# Mutating a nanobody against a Desulfovibrionaceae superfamily II helicase

The target is a superfamily II DNA or RNA helicase from Desulfovibrionaceae, possibly just one domain of it.

Target sequence: MTNDKAFGNVIYSYTRAQAIADGVLIDVTAEAKAHGFKVPVAITDHLFNVYVDAPTGLEAEGQSTAGRLHDLLTLAMLAARTSKGTDRAYFKISFLMTPGKIETVEVIAHIGPGDHGEPVLTIMLPEDD

Starting nanobody, numbered sequentially along the chain: EVQLVESGGGLVQPGRSLTLSCAASYFEISTSAMGWYRQAPGKQRELVAAIIAGRTNYADSVKGRFTISRDNAKNSIYLQMNSLRPEDTALYYCAKLPLYFYGRSRTVWGQGTQVTVSS

The predicted pose of the binder on its target:
Amino acid sequence: MTNDKAFGNVIYSYTRAQAIADGVLIDVTAEAKAHGFKVPVAITDHLFNVYVDAPTGLEAEGQSTAGRLHDLLTLAMLAARTSKGTDRAYFKISFLMTPGKIETVEVIAHIGPGDHGEPVLTIMLPEDD
Amino acid sequence: EVQLVESGGGLVQPGRSLTLSCAASYFEISTSAMGWYRQAPGKQRELVAAIIAGRTNYADSVKGRFTISRDNAKNSIYLQMNSLRPEDTALYYCAKLPLYFYGRSRTVWGQGTQVTVSS
């Protein structure tokens, strides 16, 4: 995929490395290795802050950011295995948001080029794409 | 669906100031690449300013005169235009810009707001 040349030049100057440094993307490569991923993996700030980062007050419910990240990466790997032949895998995941309230959201795992053309995975909400 | 609505255009005299606003719906601007573009009659649409996270970029013709900003609580971006010149006359568009590491997303355009700088 390529953008219009006139509009795409600004986009191509903002790199994945800058996005990680800025917190637009959260690097989770180390955690993802435990789930069998062989490429760098990042999740969007929006997905992390709204859903993966455990809301305050849910510790008694057994919630932790590490556990929610583990769940996300488990489901992302399953989706990636079942979506062969495409650069996108879609899956749903449920997060406890308050005692008694669960939200189910659709998530995209996208494999594409990193800053040097290497394959990288970005996990995002549909509105981030 | 993603929507962008611009406002704040008008007729102003050279040297004066104007603020454009763009309200976004159905996505969060806080981690999106957003920009202002303009198109003068008979010309191609050109980038004026862009913002992603804490980074901004400006066309050379507007540096020092225009400022792009973001208000996450209002899910809006703004373009502060100072020291306006007749050559700034154009239809101004708000845009959500794709980022290559998100894949195939496309630019989403607002409808545009007219700015006319004339004595």

All structures and binding changes described here are computational predictions, not experimental observations.

## Design 1: Y100P/S105G

The predicted affinity of Y100P/S105G is an improvement over the starting nanobody. In the binder's CDR3, Tyr100 hydrogen-bonds to target Asp115, whereas Pro100 lies lightly against target Ile11, Tyr12 and Tyr14. Gly105 gives up serine's marginal contact with target Asp129, and binder Thr31 gains packing on target Val24. Proline may stiffen the loop in a useful shape, but neither mutation is tested alone. Both carry forward as the current lead.

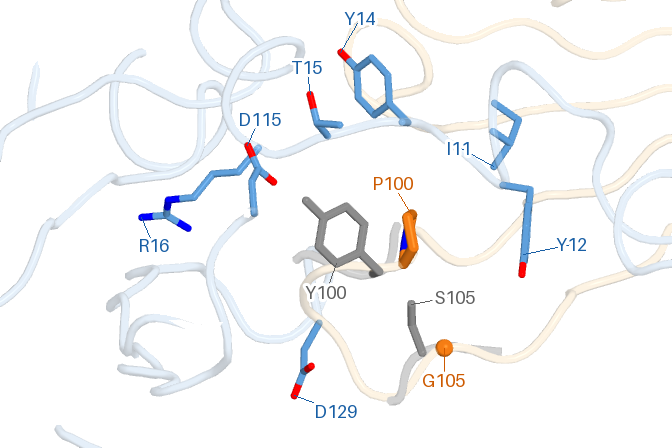
Y100P/S105G near target Ile11, Tyr12, Tyr14, Asp115 and Asp129, with old side chains in gray, new ones in orange and target residues in blue. These views use one predicted model apiece and draw its polar contacts as dashes; the text goes by what most predictions agree on, which may be fewer bonds.

## Design 2: P98V

Here the modeled mutation is P98V, and it appears to impair binding severely. Pro98 in CDR3 only grazes target Ile11, yet the valine variant cannot be placed reliably on the target. So small a contact does not explain the loss, and the proline probably matters for loop shape.

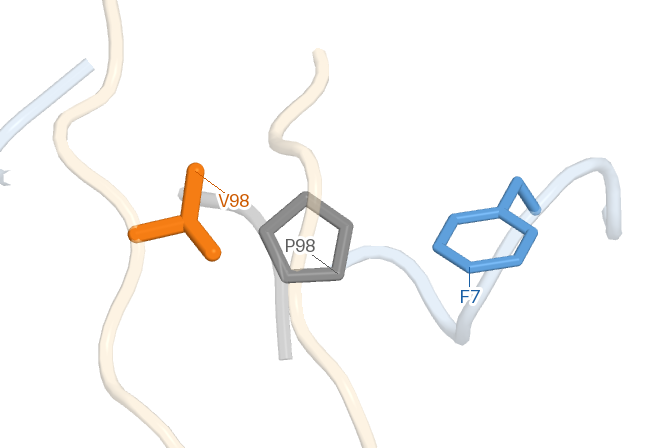
P98V shown with target Phe7.

## Design 3: T56P

With T56P in place, predicted binding falls far below the current lead. Thr56 in CDR2 has no stable contact with the target, but proline here leaves no dependable binding mode. Proline restricts the backbone and removes its amide hydrogen, which may distort the stretch carrying the binder's contact residues Arg55 and Asn57.

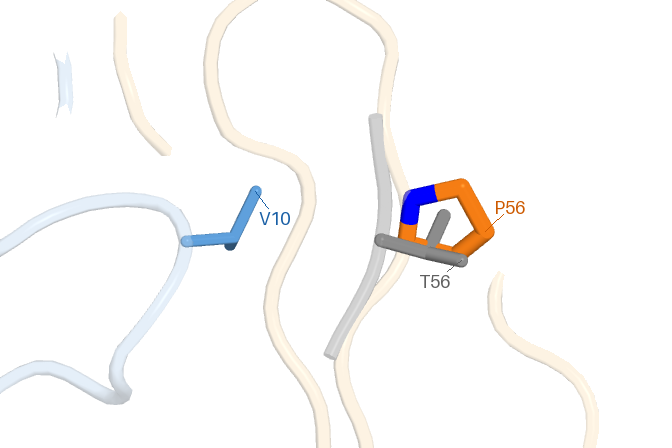
T56P overlaid on the current lead's pose, beside target Val10.

## Design 4: S30L/F101Y

For S30L/F101Y, the computed result is a large loss of binding relative to the current lead. Ser30 in CDR1 only brushes target Asp45, while Phe101 in CDR3 nestles among target Tyr14, Thr15, Arg16, Ala19 and Leu25. The double mutant has no trustworthy pose. An added hydroxyl could suit that pocket poorly, but the larger residue at position 30 could also be responsible.

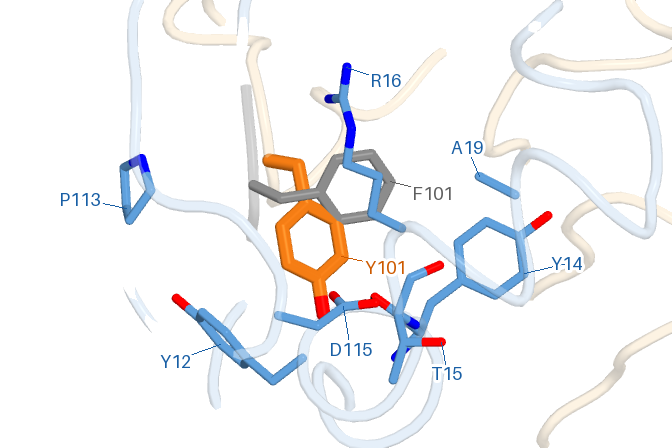
The F101Y mutation with target residues including Tyr14, Thr15, Arg16 and Ala19.

## Design 5: N57D

The predicted binding verdict on N57D: improved. Asn57 in CDR2 rests against target Val10, and aspartate keeps that contact while adding a hydrogen bond to the valine's backbone. A carboxylate is a good acceptor for a backbone amide, which plausibly explains the gain.

Elsewhere, binder Phe27 now meets target Glu127 and binder Pro100 settles against target Tyr14, while binder Tyr102 leaves target Thr44. N57D joins the current lead.

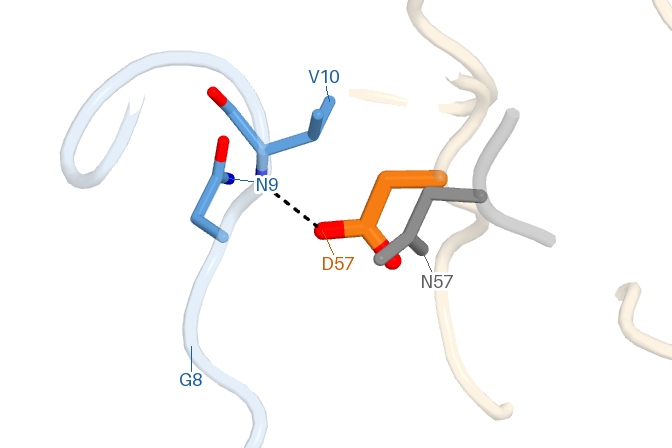
N57D alongside target Gly8, Asn9 and Val10.

## Design 6: Y102E

The expected affinity of Y102E marks a steep decline from the current lead. Tyr102 in CDR3 lies against target Thr122 and Met124 and makes a backbone hydrogen bond to target His110. With glutamate, no convincing complex emerges. The likely problem is losing a hydrophobic ring while bringing negative charge near target Glu127, Asp128 and Asp129.

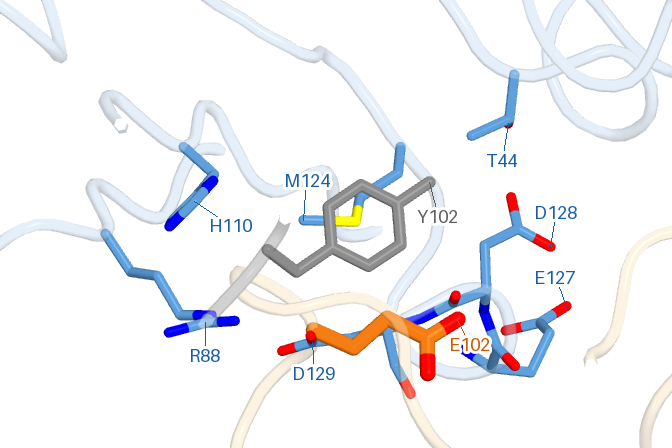
Y102E overlaid on the current lead's pose, with target His110, Met124, Glu127, Asp128 and Asp129.

## Design 7: T56F

This design models T56F, which appears to leave binding about the same. Like threonine, phenylalanine at this CDR2 position only skims target Val10. Binder Tyr37 gains a hydrogen bond to the backbone of target Ala6, and binder Leu97 and Pro98 reach target Phe7, while binder Ala50 loses target Ile11.

The mutation is not kept. Tolerance of a large ring suggests that the trouble with T56P lies in the backbone.

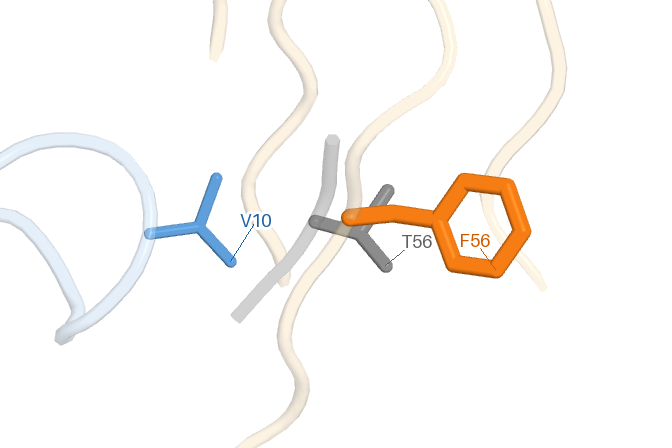
T56F next to target Val10.

## Design 8: A50F/K96W

With A50F/K96W in place, computed binding drops sharply. In the current lead, Ala50 of CDR2 sits against target Ile11, and Lys96 of CDR3 hydrogen-bonds to the backbone of target Glu127. The variant has no reliable pose. Phenylalanine may crowd a tight spot and tryptophan may forfeit the hydrogen bond, but the two effects cannot be separated here.

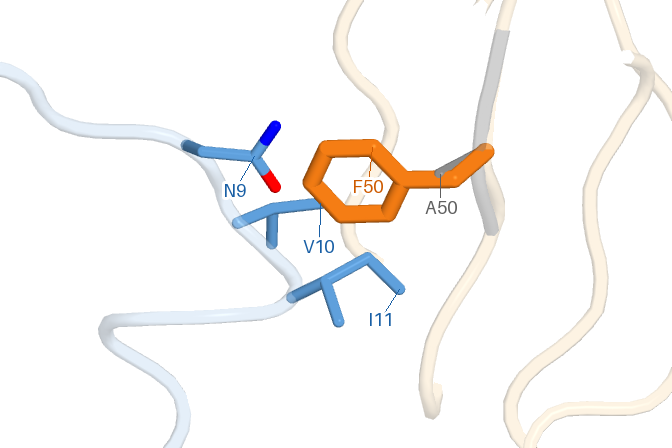
A50F overlaid on the current lead's pose, near target Asn9, Val10 and Ile11.

## Design 9: K96N

Examining K96N gives a large predicted loss of binding relative to the current lead. The binder's position on the target again becomes uncertain. Asparagine is probably too short to reproduce lysine's bond to the target Glu127 backbone, and like tryptophan it brings no positive charge to this acidic tail. Replacing Lys96 can therefore be costly by itself.

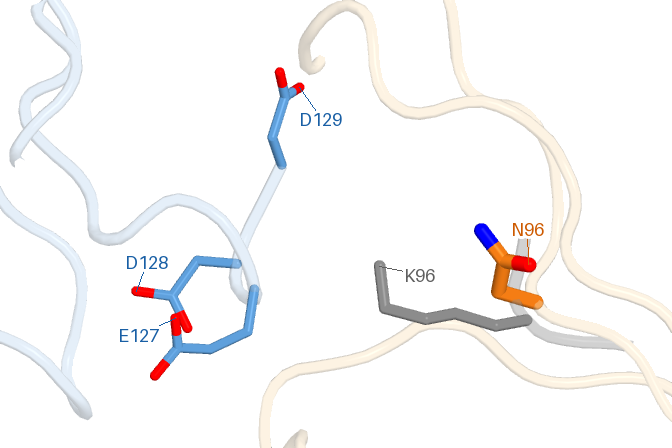
K96N overlaid on the current lead's pose, with target Glu127, Asp128 and Asp129.

## Design 10: T31S/F101Y

The modeled verdict on T31S/F101Y is that binding worsens. Thr31 in CDR1 contacts target Val24 and Asp45. Serine, lacking the methyl group, loses Val24 but stays on Asp45 and adds a hydrogen bond to it. Binder Tyr101 keeps the same packing partners as phenylalanine, while binder Tyr102 loses its backbone bond to target His110.

Both designs containing F101Y fare worse, which casts suspicion on the hydroxyl, although neither isolates it.

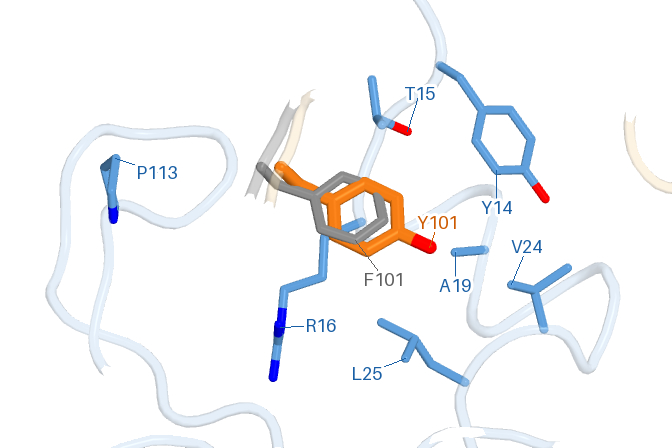
F101Y among target Tyr14, Thr15, Arg16, Ala19, Val24 and Leu25.

## Design 11: A50K

The computed affinity of A50K shows a major decline from the current lead. Alanine's packing against target Ile11 dwindles to a glancing contact with lysine, and the nanobody shifts. Binder Arg55 and Asp57 lose their packing on target Val10, and binder Phe27 leaves target Glu127. A long, charged side chain seems not to fit against this hydrophobic stretch.

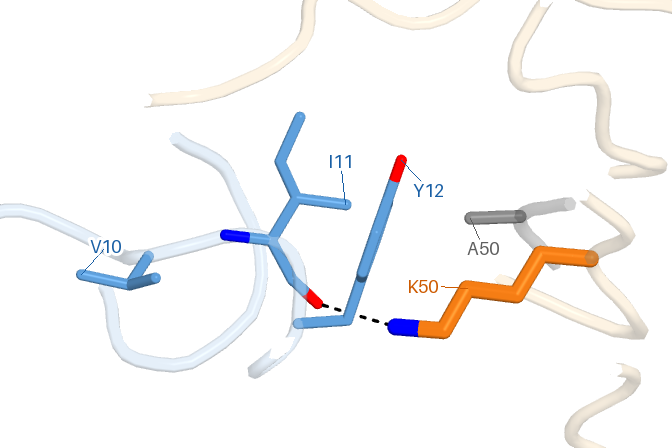
A50K with target Val10, Ile11 and Tyr12.

## Design 12: F27A

When F27A is modeled, binding appears essentially unaffected. Removing this CDR1 ring ends its contact with target Glu127. Binder Glu28 also comes off target His46, and binder Tyr102 loses its backbone bond to target His110. These contacts seem to contribute little, so loss of the His110 bond alone is unlikely to explain design 10. The current lead keeps Phe27.

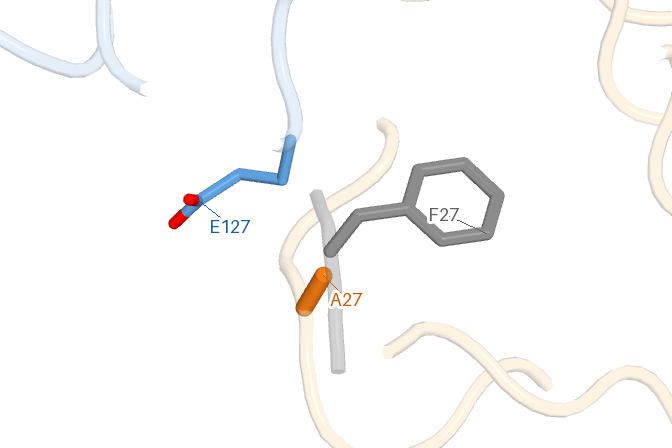
F27A beside target Glu127.

## Design 13: A33L

With A33L in place, predicted binding rises. Both alanine and leucine at this CDR1 position contact target Ile11, so the differences appear nearby. Binder Leu47 gains target Ile11 and binder Ile52 gains target Val10 and Val24, while binder Arg55 lets go of Val10. The larger aliphatic side chain may help these hydrophobic surfaces fit together. A33L is added to the current lead.

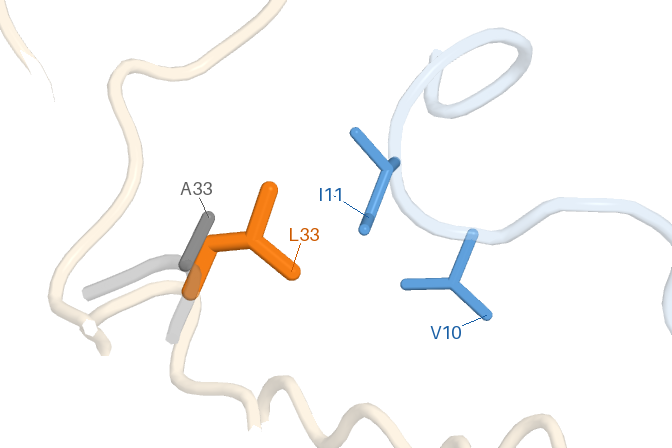
A33L with target Val10 and Ile11.

## Design 14: E28T

For E28T, modeled binding comes out about even with the current lead. Glu28 in CDR1 leans on target His46, which the shorter threonine hardly reaches. As with F27A, weakening this contact has little apparent cost, and the negative charge seems dispensable too. The mutation is not carried forward.

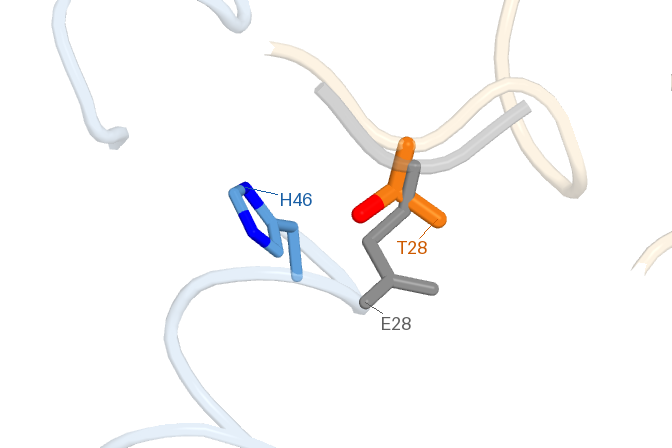
E28T near target His46.

## Design 15: Y102L

The computed binding verdict on Y102L: improved. In CDR3, leucine preserves tyrosine's packing on target Thr122 and Met124 and the backbone hydrogen bond to target His110. It drops target Asp129 but adds packing on His110 and a backbone hydrogen bond to target Arg88. Meanwhile, binder Leu33 and Ile52 lose their packing on target Ile11 and Val10, respectively.

Taken with Y102E, this suggests a site that prefers a compact hydrophobic side chain and does not need a ring. Y102L enters the current lead.

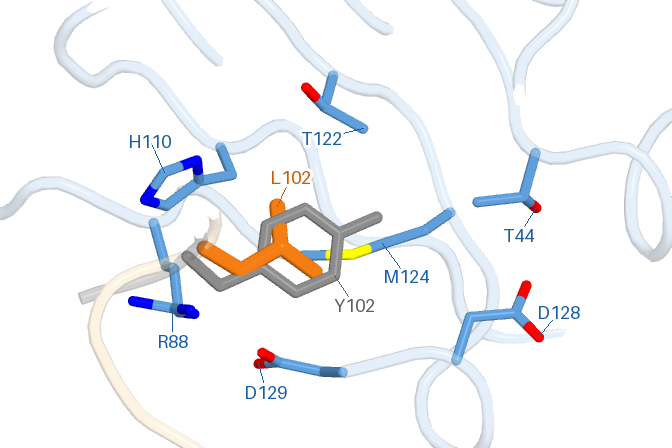
Y102L with target Arg88, His110, Thr122, Met124 and Asp129.

## Design 16: T31Q

The predicted affinity of T31Q shows no real departure from the current lead. Glutamine retains threonine's contacts with target Val24 and Asp45 and adds a hydrogen bond to the backbone of target Asp22. Binder Glu28 and Ser30 gain backbone bonds to target His46, and binder Leu33 regains target Ile11. The new hydrogen bonds may only repay the cost of displacing water. Thr31 stays.

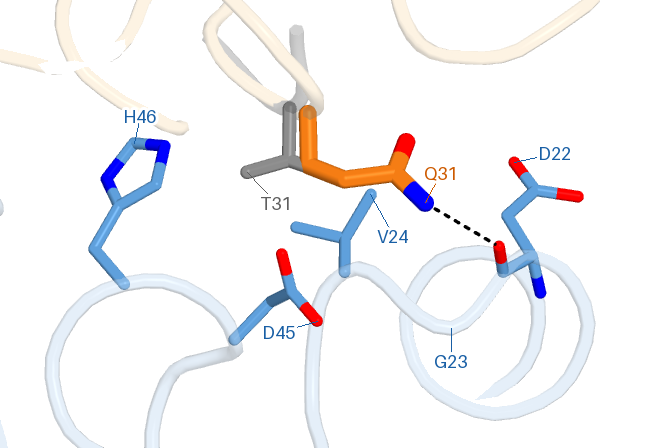
T31Q with target Asp22, Val24, Asp45 and His46.

## The best design and what the target favors

The best design overall is design 15, which carries A33L/N57D/Y100P/Y102L/S105G. It is predicted to bind far better than the starting nanobody, and its interface is modeled with confidence.

Final sequence: EVQLVESGGGLVQPGRSLTLSCAASYFEISTSLMGWYRQAPGKQRELVAAIIAGRTDYADSVKGRFTISRDNAKNSIYLQMNSLRPEDTALYYCAKLPLPFLGRGRTVWGQGTQVTVSS

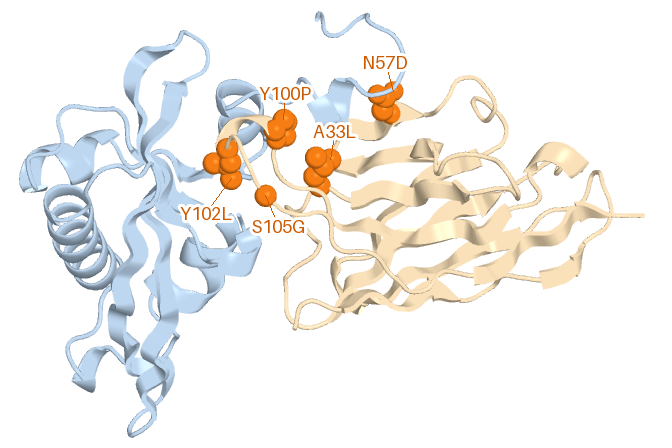
The final complex, with the target in pale blue, the binder in pale orange and side chains that differ from the start as orange spheres.

The predictions favor a largely hydrophobic CDR3. Binder Phe101 fills the pocket around target Tyr14, Ala19 and Leu25, and binder Leu102 covers target His110, Thr122 and Met124. Binder Leu97, Leu99 and Pro100 line the target stretch from Ile11 to Tyr14, with binder Pro98 probably holding the loop in shape. At the loop's base, Lys96 supplies a long, positive hydrogen-bond donor to the target's acidic tail.

Around target Val10 and Ile11, the favored binder residues are a small alanine at 50, leucine at 33 and aspartate at 57, which in the final model bonds to the backbone of target Gly8 and Asn9. Binder Arg55 forms a salt bridge with target Asp22, though no mutation tests its value.

The predictions argue against charged residues at binder positions 50 and 102, proline at 56, and replacing Lys96 or Pro98. Less certainly, they disfavor a bulky ring at 50 and tyrosine at 101. The single mutations tried at 27, 28 and 31, like phenylalanine at 56, are tolerated without benefit, even when they add contacts.